The target is nitrate reductase from Bradyrhizobium.

Target sequence: MRRRVQRTGYPQAVQELKLQTQKLLGLSDDVTVSVSELTCREPGCPDVETVVAILRDGEKPTIARIHKSIPDVTLDELKAAFDLRPRT

Starting binder sequence: HLPFYSNSFYLPDFGIDVDLQQSLDGENLYVYAESGKRELPFYWDFKKKSLTTRAKYISKLFFEVFLGKEPSKKDFNKMVKEIKKALIKIKAMQ

Here is the predicted structure of the unmutated complex.
């Protein structure tokens, strides 16, 4: 069995990022915000990455990536991840 | 004590095993691929959505974020089906 121990404070940090994202982008209740943490084993790739995804029905997810673990993400980094991504 | 859900399945077009595990608090479904170091926790957002919608969102995130690859319709539907089964079992355990 490959059960993993969750880090202390992890659920609170996820909830805070979700609420901050909803507030920052003015998202309505029908829009889903997902917060995930990924690791990378490849050279030149960050060891850990936070992904914030905006999910709307019938649309491709909007993805923001921050090269930090979830508890370490700041509001300024969250703003930069969304404000600096032009839509094409 | 709530029962602990755990299961795995294979995606043949990618040649990988996918492991599904329930978190200790029972609120999250973690998704692990063969490398074993990737997590996809799903907090609170899924309580307002149907099980089918939750399974589709988790599957979209798995392929786009976790694998970084576009799936065939067959692999996407398999992922949705397996995730939905897991969510149904987790709900029945509560």
């Amino acid at each position: 069995m490959r059960r993993r121990v969750q880090r202390t404070g992890y659920p609170q940090a996820v909830q805070e990022l979700k609420l901050q994202t909803q507030k920052l982008l003015g998202l309505s209740d029908d829009v889903t915000v997902s917060v995930s943490e990924l690791t990378c084993r490849e050279p030149g790739c960050p060891d850990v990455e936070t992904v914030v995804a905006i999910l709307r029905d019938g649309e491709k997810p909007t993805i923001a990536r921050i090269h930090k673990s979830i508890p370490d993400v700041t509001l300024d980094e969250l703003k930069a991840a969304f404000d600096l991504r032009p839509r094409t | 004590h709530l029962p602990f859900y755990s299961n795995s399945f294979y995606l043949p077009d990618f040649g990988i095993d996918v492991d599904l595990q329930q978190s200790l608090d029972g609120e999250n479904l973690y998704v692990y691929a063969e490398s074993g170091k990737r997590e996809l926790p799903f907090y609170w957002d899924f309580k307002k959505k149907s099980l089918t919608t939750r399974a589709k969102y988790i599957s979209k995130l798995f392929f786009e974020v976790f694998l970084g690859k576009e799936p065939s319709k067959k692999d996407f539907n398999k992922m949705v089906k397996e995730i939905k089964k897991a969510l149904i079992k987790i709900k029945a355990m509560q």

All structures and binding effects described here are inferred by computation, not observed in experiments.

Round 1 makes the mutation L61→R in the binder's first helix, and predicted affinity decreases sharply. In the parent, the best design so far, L61 rests against target L55. The arginine variant cannot be placed reliably on the target, so its contacts are unknown. A likely explanation is that a charged group is costly to bury against a hydrophobic side chain.

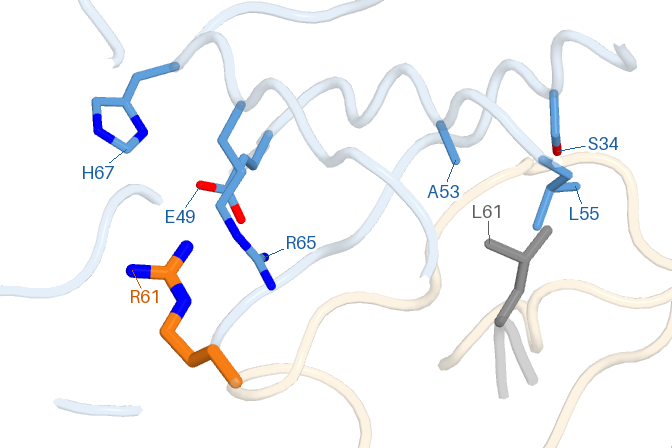
Binder L61→R laid onto the parent's pose, with the old side chain in gray, the new one in orange, and target residues including A53, L55 and R65 in blue. Each close-up shows one of several predicted models, with close polar atoms joined by dashes; only those that persist from model to model count as bonds in the text.

Round 2 tries L61→F at the same binder position. Predicted affinity decreases, and again there is no dependable model of the complex. Phenylalanine is nonpolar, so hydrophobicity alone appears insufficient beside target L55. The site may accommodate a branched leucine more easily than a broad, rigid ring.

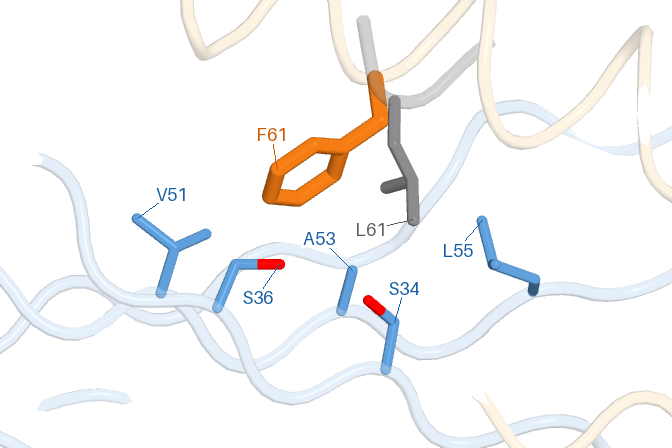
Binder L61→F with target S34, S36, V51, A53 and L55.

With V65→D in round 3, one turn farther along the binder helix, predicted affinity decreases by a large margin. The parent's valine sits against target L38 and V51, while the variant's placement is too uncertain to interpret. Aspartate probably gives up that nonpolar packing and brings a carboxylate to a patch where it is poorly solvated.

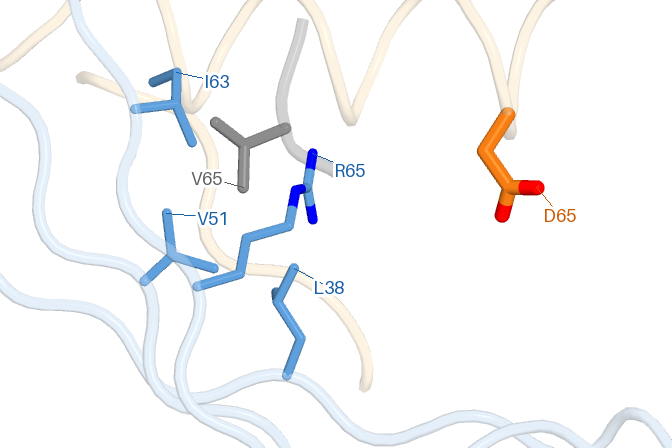
Binder V65→D laid onto the parent's pose, with target L38, V51, I63 and R65.

Round 4 introduces E64→L in the same helix, and predicted affinity is about unchanged. The glutamate only grazes target K60, P61, I63 and R65, whereas leucine packs against target P61 and I63. The binder also shifts, bringing its F42 onto target S36 and its W44 onto target T32 and S34. These added contacts yield no clear benefit, and the parent keeps E64.

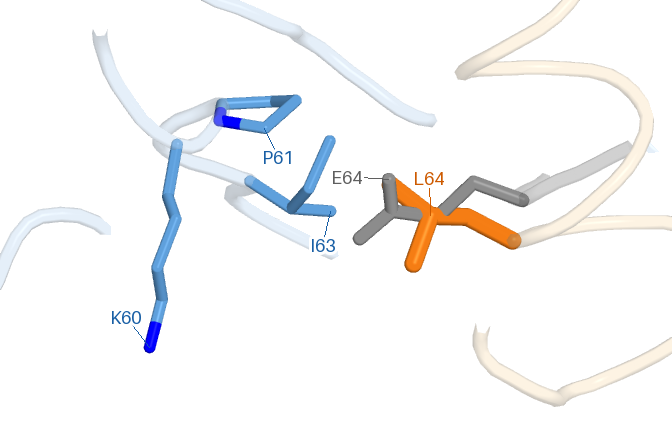
Binder E64→L with target K60, P61 and I63.

In round 5, the binder loop mutation K37→H leaves predicted affinity roughly level. Lysine lies against target R41; histidine lies against target E42 and forms a main-chain hydrogen bond with target R41. Elsewhere, binder F42 meets target S36 and binder Y43 meets target Q6. A bond between backbones does not require histidine, and the new side chain may simply trade one surface contact for another.

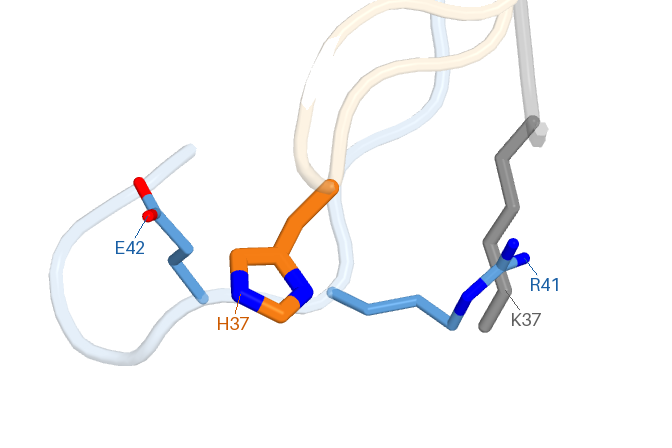
Binder K37→H with target R41 and E42, the parent laid onto the new pose.

Round 6 places F4→Q in the binder's first strand, with little change in predicted affinity. Phenylalanine touches target M1, and glutamine finds no lasting partner. The contact with the very end of the target chain therefore seems to contribute little.

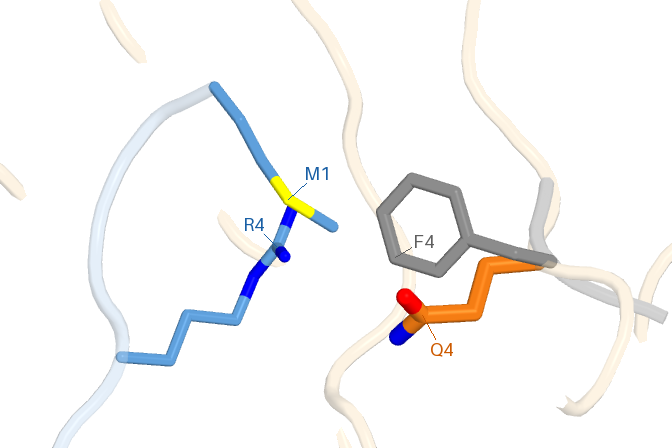
Binder F4→Q with target M1 and R4, the parent laid onto the new pose.

Round 7 makes P41→D in the binder's fourth strand, and predicted affinity increases greatly. Proline only skims target V35, S36 and E37. Aspartate forms salt bridges with target R4 and R7, and its backbone hydrogen-bonds to that of target E37. As the binder repositions, its Q21 bonds to the backbone of target R4, its Y30 packs against that arginine, and its L40 meets target S36, while its V65 leaves target V51.

Two effects plausibly combine. Proline lacks the amide hydrogen used in strand pairing, so replacing it can let the binder strand join the target's, and the carboxylate complements the nearby arginines. This variant becomes the parent.

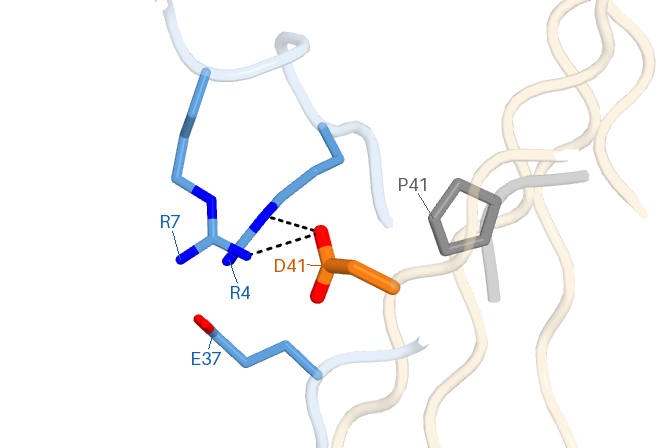
Binder P41→D with target R4, R7 and E37, the earlier binder laid onto the new pose.

Round 8 returns to the binder's first strand with F4→Y. Predicted affinity holds about steady. In the current parent, F4 has no persistent contact with the target, and tyrosine makes none either, so the added hydroxyl appears to have nothing to engage.

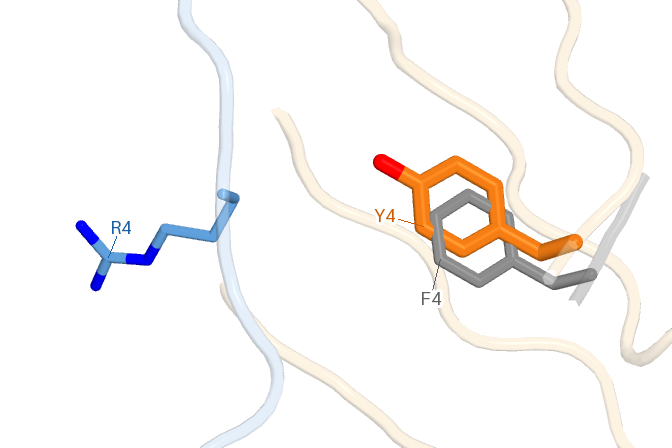
Binder F4→Y with target R4.

The binder helix receives K60→S in round 9, and predicted affinity is essentially unchanged. Lysine reaches across target L55 and P61 and hydrogen-bonds to the backbone at target R56 and E59. Serine retains only the contact with P61. The lost bonds may be worth little because water competes for them and a long, flexible side chain must be held still to make them.

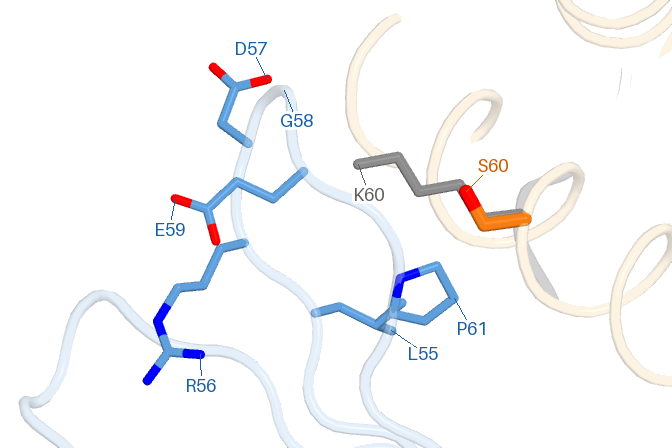
Binder K60→S with target L55, R56, E59 and P61.

Round 10 tests D41→M in the binder's fourth strand, and predicted affinity decreases. Methionine preserves the backbone bond to target E37 and packs against target Y10, but the salt bridges to target R4 and R7 disappear. The binder helix gains packing with target L38, V51 and A53, while binder L40 loses target S36 and binder Y43 loses target P11 and K18. Since the backbone bond survives, the comparison suggests that aspartate's charge matters beyond the removal of proline. D41 stays.

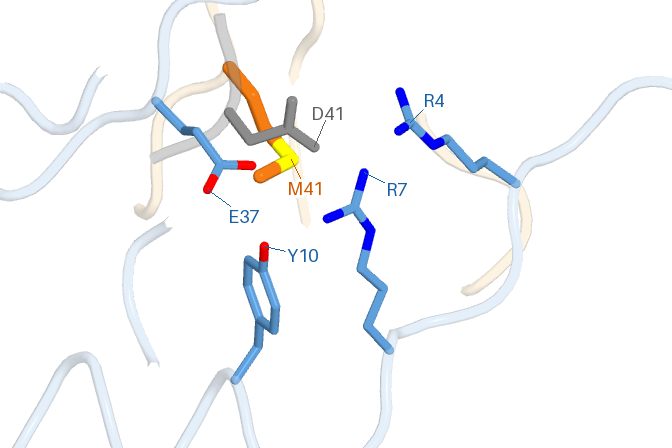
Binder D41→M with target R4, R7, Y10 and E37.

In round 11, Y32→F in the binder's third strand has no clear effect on predicted affinity. Either ring lies against target R4. Binder Q21 and Y30 lose contacts with that arginine, and binder Y43 loses target P11, without evident cost. The hydroxyl of Y32 seems dispensable.

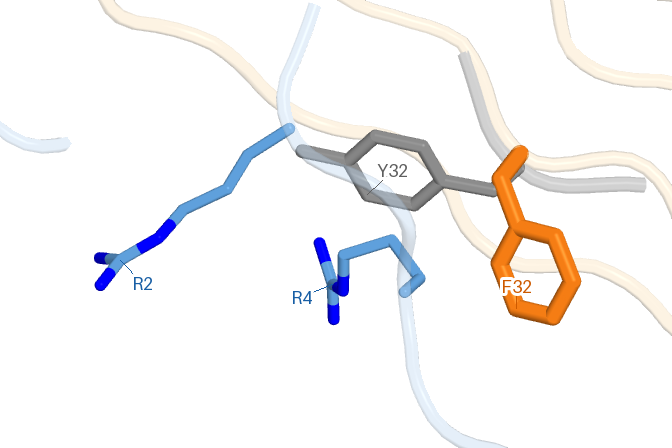
Binder Y32→F with target R2 and R4.

Round 12 brings F66→L to the binder helix, and predicted affinity increases. Although F66 touches target L38 in the starting design, it has no stable target contact in the current parent. Leucine only brushes L38, but neighboring binder V65 regains its packing against target V51. Leucine's own contact hardly explains the gain; the smaller side chain may let the helix settle more closely on the target. L66 is carried forward with D41.

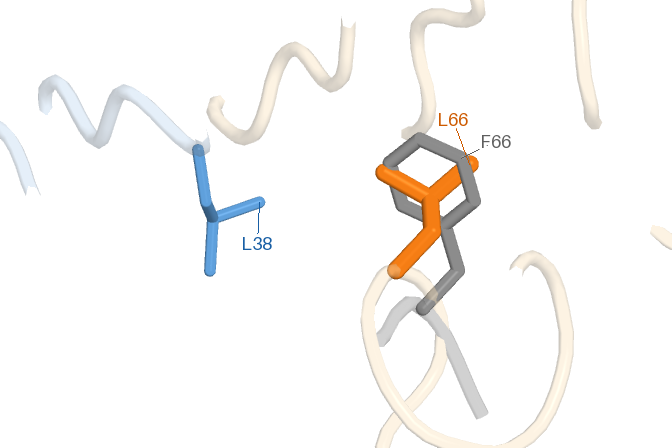
Binder F66→L with target L38.

Round 13 makes K49→Y in a binder loop, and predicted affinity decreases. Lysine hydrogen-bonds to the backbone of target D30. Tyrosine exchanges this for a hydrogen bond and packing with target T32. The contacts alone do not account for the decrease, though a bulky ring may be awkward in this loop.

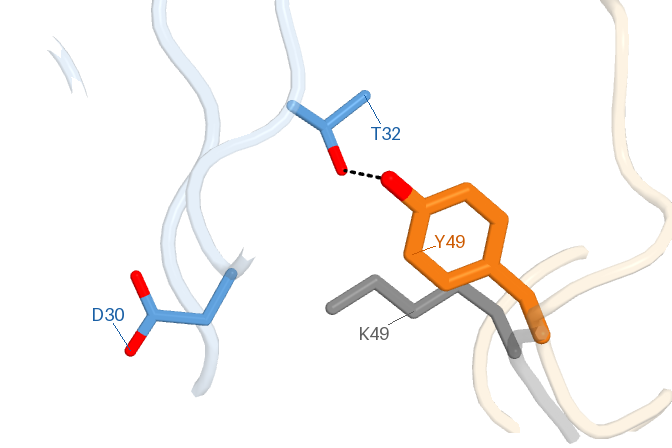
Binder K49→Y with target D30 and T32.

With K49→D at the same binder position in round 14, predicted affinity stays close to the parent's. Aspartate also leaves target D30 to hydrogen-bond with target T32. Neither the positive charge nor the bond to D30 thus appears essential, which points to size or shape as the difficulty with tyrosine. The parent retains K49.

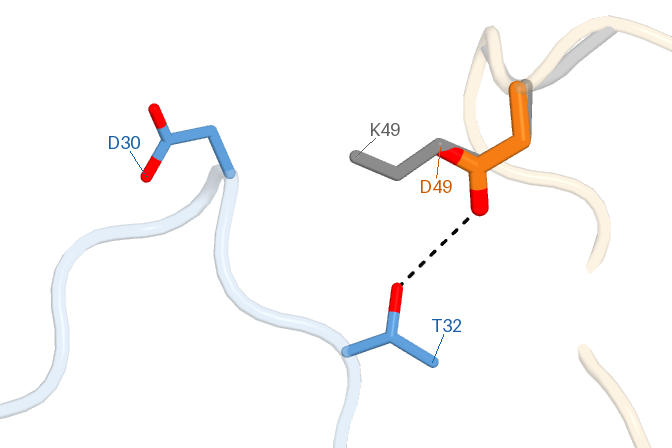
Binder K49→D with target D30 and T32.

Round 15 puts D17→Q in the binder's second strand, and predicted affinity scarcely moves. Neither residue engages the target consistently. Binder E39 picks up a contact with target R2, to no apparent advantage. Unlike binder D41, this aspartate has no salt bridge to the target to lose, which may be why its charge is expendable.

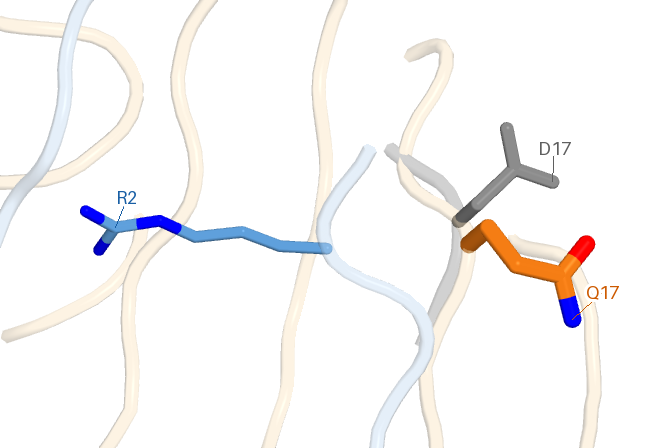
Binder D17→Q with target R2.

In round 16, Y30→F in the binder's third strand gives about the same predicted affinity. Tyrosine packs against target Q6, and phenylalanine against both Q6 and target R4, while binder D19 gains a contact with target M1. As at binder position 32, the hydroxyl seems to add little.

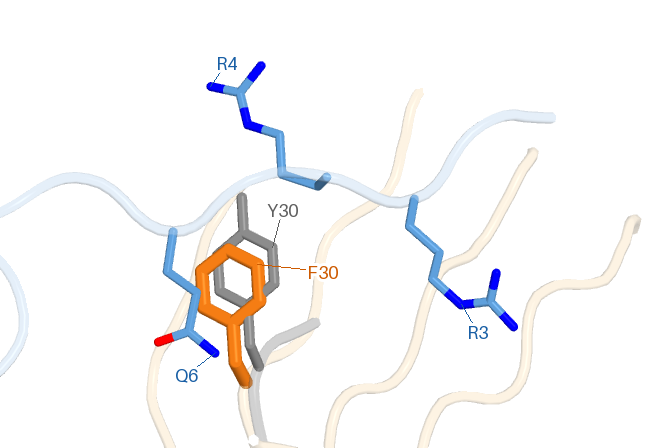
Binder Y30→F with target R3, R4 and Q6.

Round 17 removes that binder ring altogether with Y30→Q, and predicted affinity again shows no real change. Glutamine does not maintain the contact with target Q6, and binder Y43 loses its packing with target Q6 and P11. A close approach between the negative charges of binder D41 and target E37 also disappears. These changes may offset one another, or the ring may simply matter little. Y30 remains in the parent.

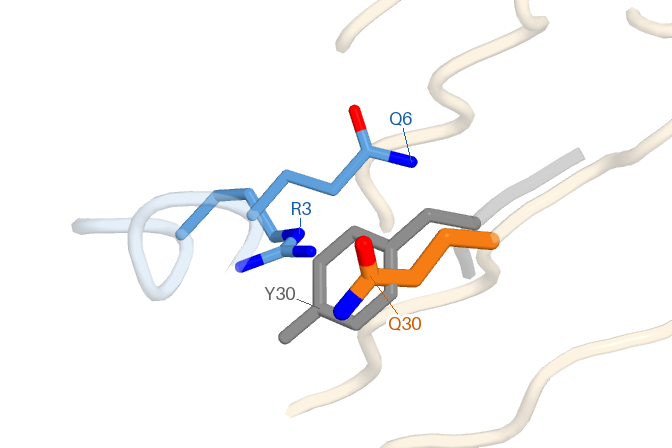
Binder Y30→Q with target R3 and Q6.

Round 18 makes F42→N in the binder's fourth strand, and predicted affinity increases. Phenylalanine lies against target S36, whereas asparagine hydrogen-bonds to target S34 and S36. Next door, the backbone of binder Y43 gains bonds to target S34 and to the backbone of target V35, and Y43 also packs against target I70. It gives up its packing with target Q6 and P11 and its backbone bond to target K18. A small amide probably suits the serine hydroxyls better than a phenyl ring does and allows the strands to pair over a longer stretch. The mutation is kept.

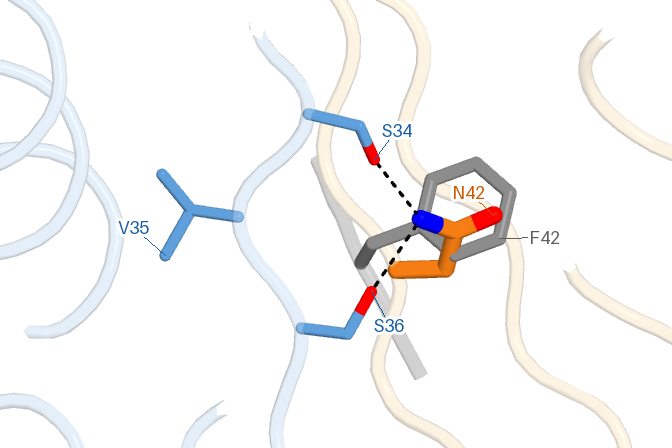
Binder F42→N with target S34, V35 and S36.

The best design overall combines P41→D, F66→L and F42→N. Its predicted affinity is far higher than the starting design's, and its interface is modelled with confidence.

Final binder sequence: HLPFYSNSFYLPDFGIDVDLQQSLDGENLYVYAESGKRELDNYWDFKKKSLTTRAKYISKLFFEVLLGKEPSKKDFNKMVKEIKKALIKIKAMQ

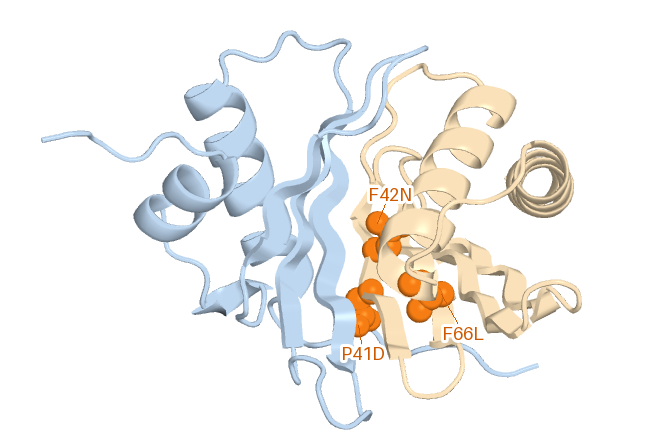
The final complex, with the target in pale blue, the binder in pale orange, and the side chains from P41→D, F42→N and F66→L as orange spheres.

The predictions favor a binder that pairs with the target's backbone from V35 to R41, here through binder residues 37, 39, 41 and 43. Along that stretch, they favor aspartate at binder position 41 to meet target R4 and R7, and a small hydrogen-bonding residue such as asparagine at position 42 to meet target S34 and S36. In the final model, binder Y43 covers target Y10, V14 and I70, and binder W44 covers target T32, S34 and L55. Binder R38 adds a salt bridge to target E42, and binder E39 adds others to target R4 and R41. No round varies Y43, W44, R38 or E39, so their importance rests on the modelled contacts alone.

On the binder helix, the predictions favor modestly sized aliphatic side chains facing the hydrophobic patch of target L38, V51, A53 and L55: leucine at 61, valine at 65 and leucine at the neighboring 66. Binder positions 4, 17, 30, 32, 37, 60 and 64 tolerate the substitutions tried, even where contacts come or go. The binder features that the predictions disfavor are proline or methionine at 41, arginine at 61, aspartate at 65, and bulky aromatic rings at 42, 49, 61 and 66.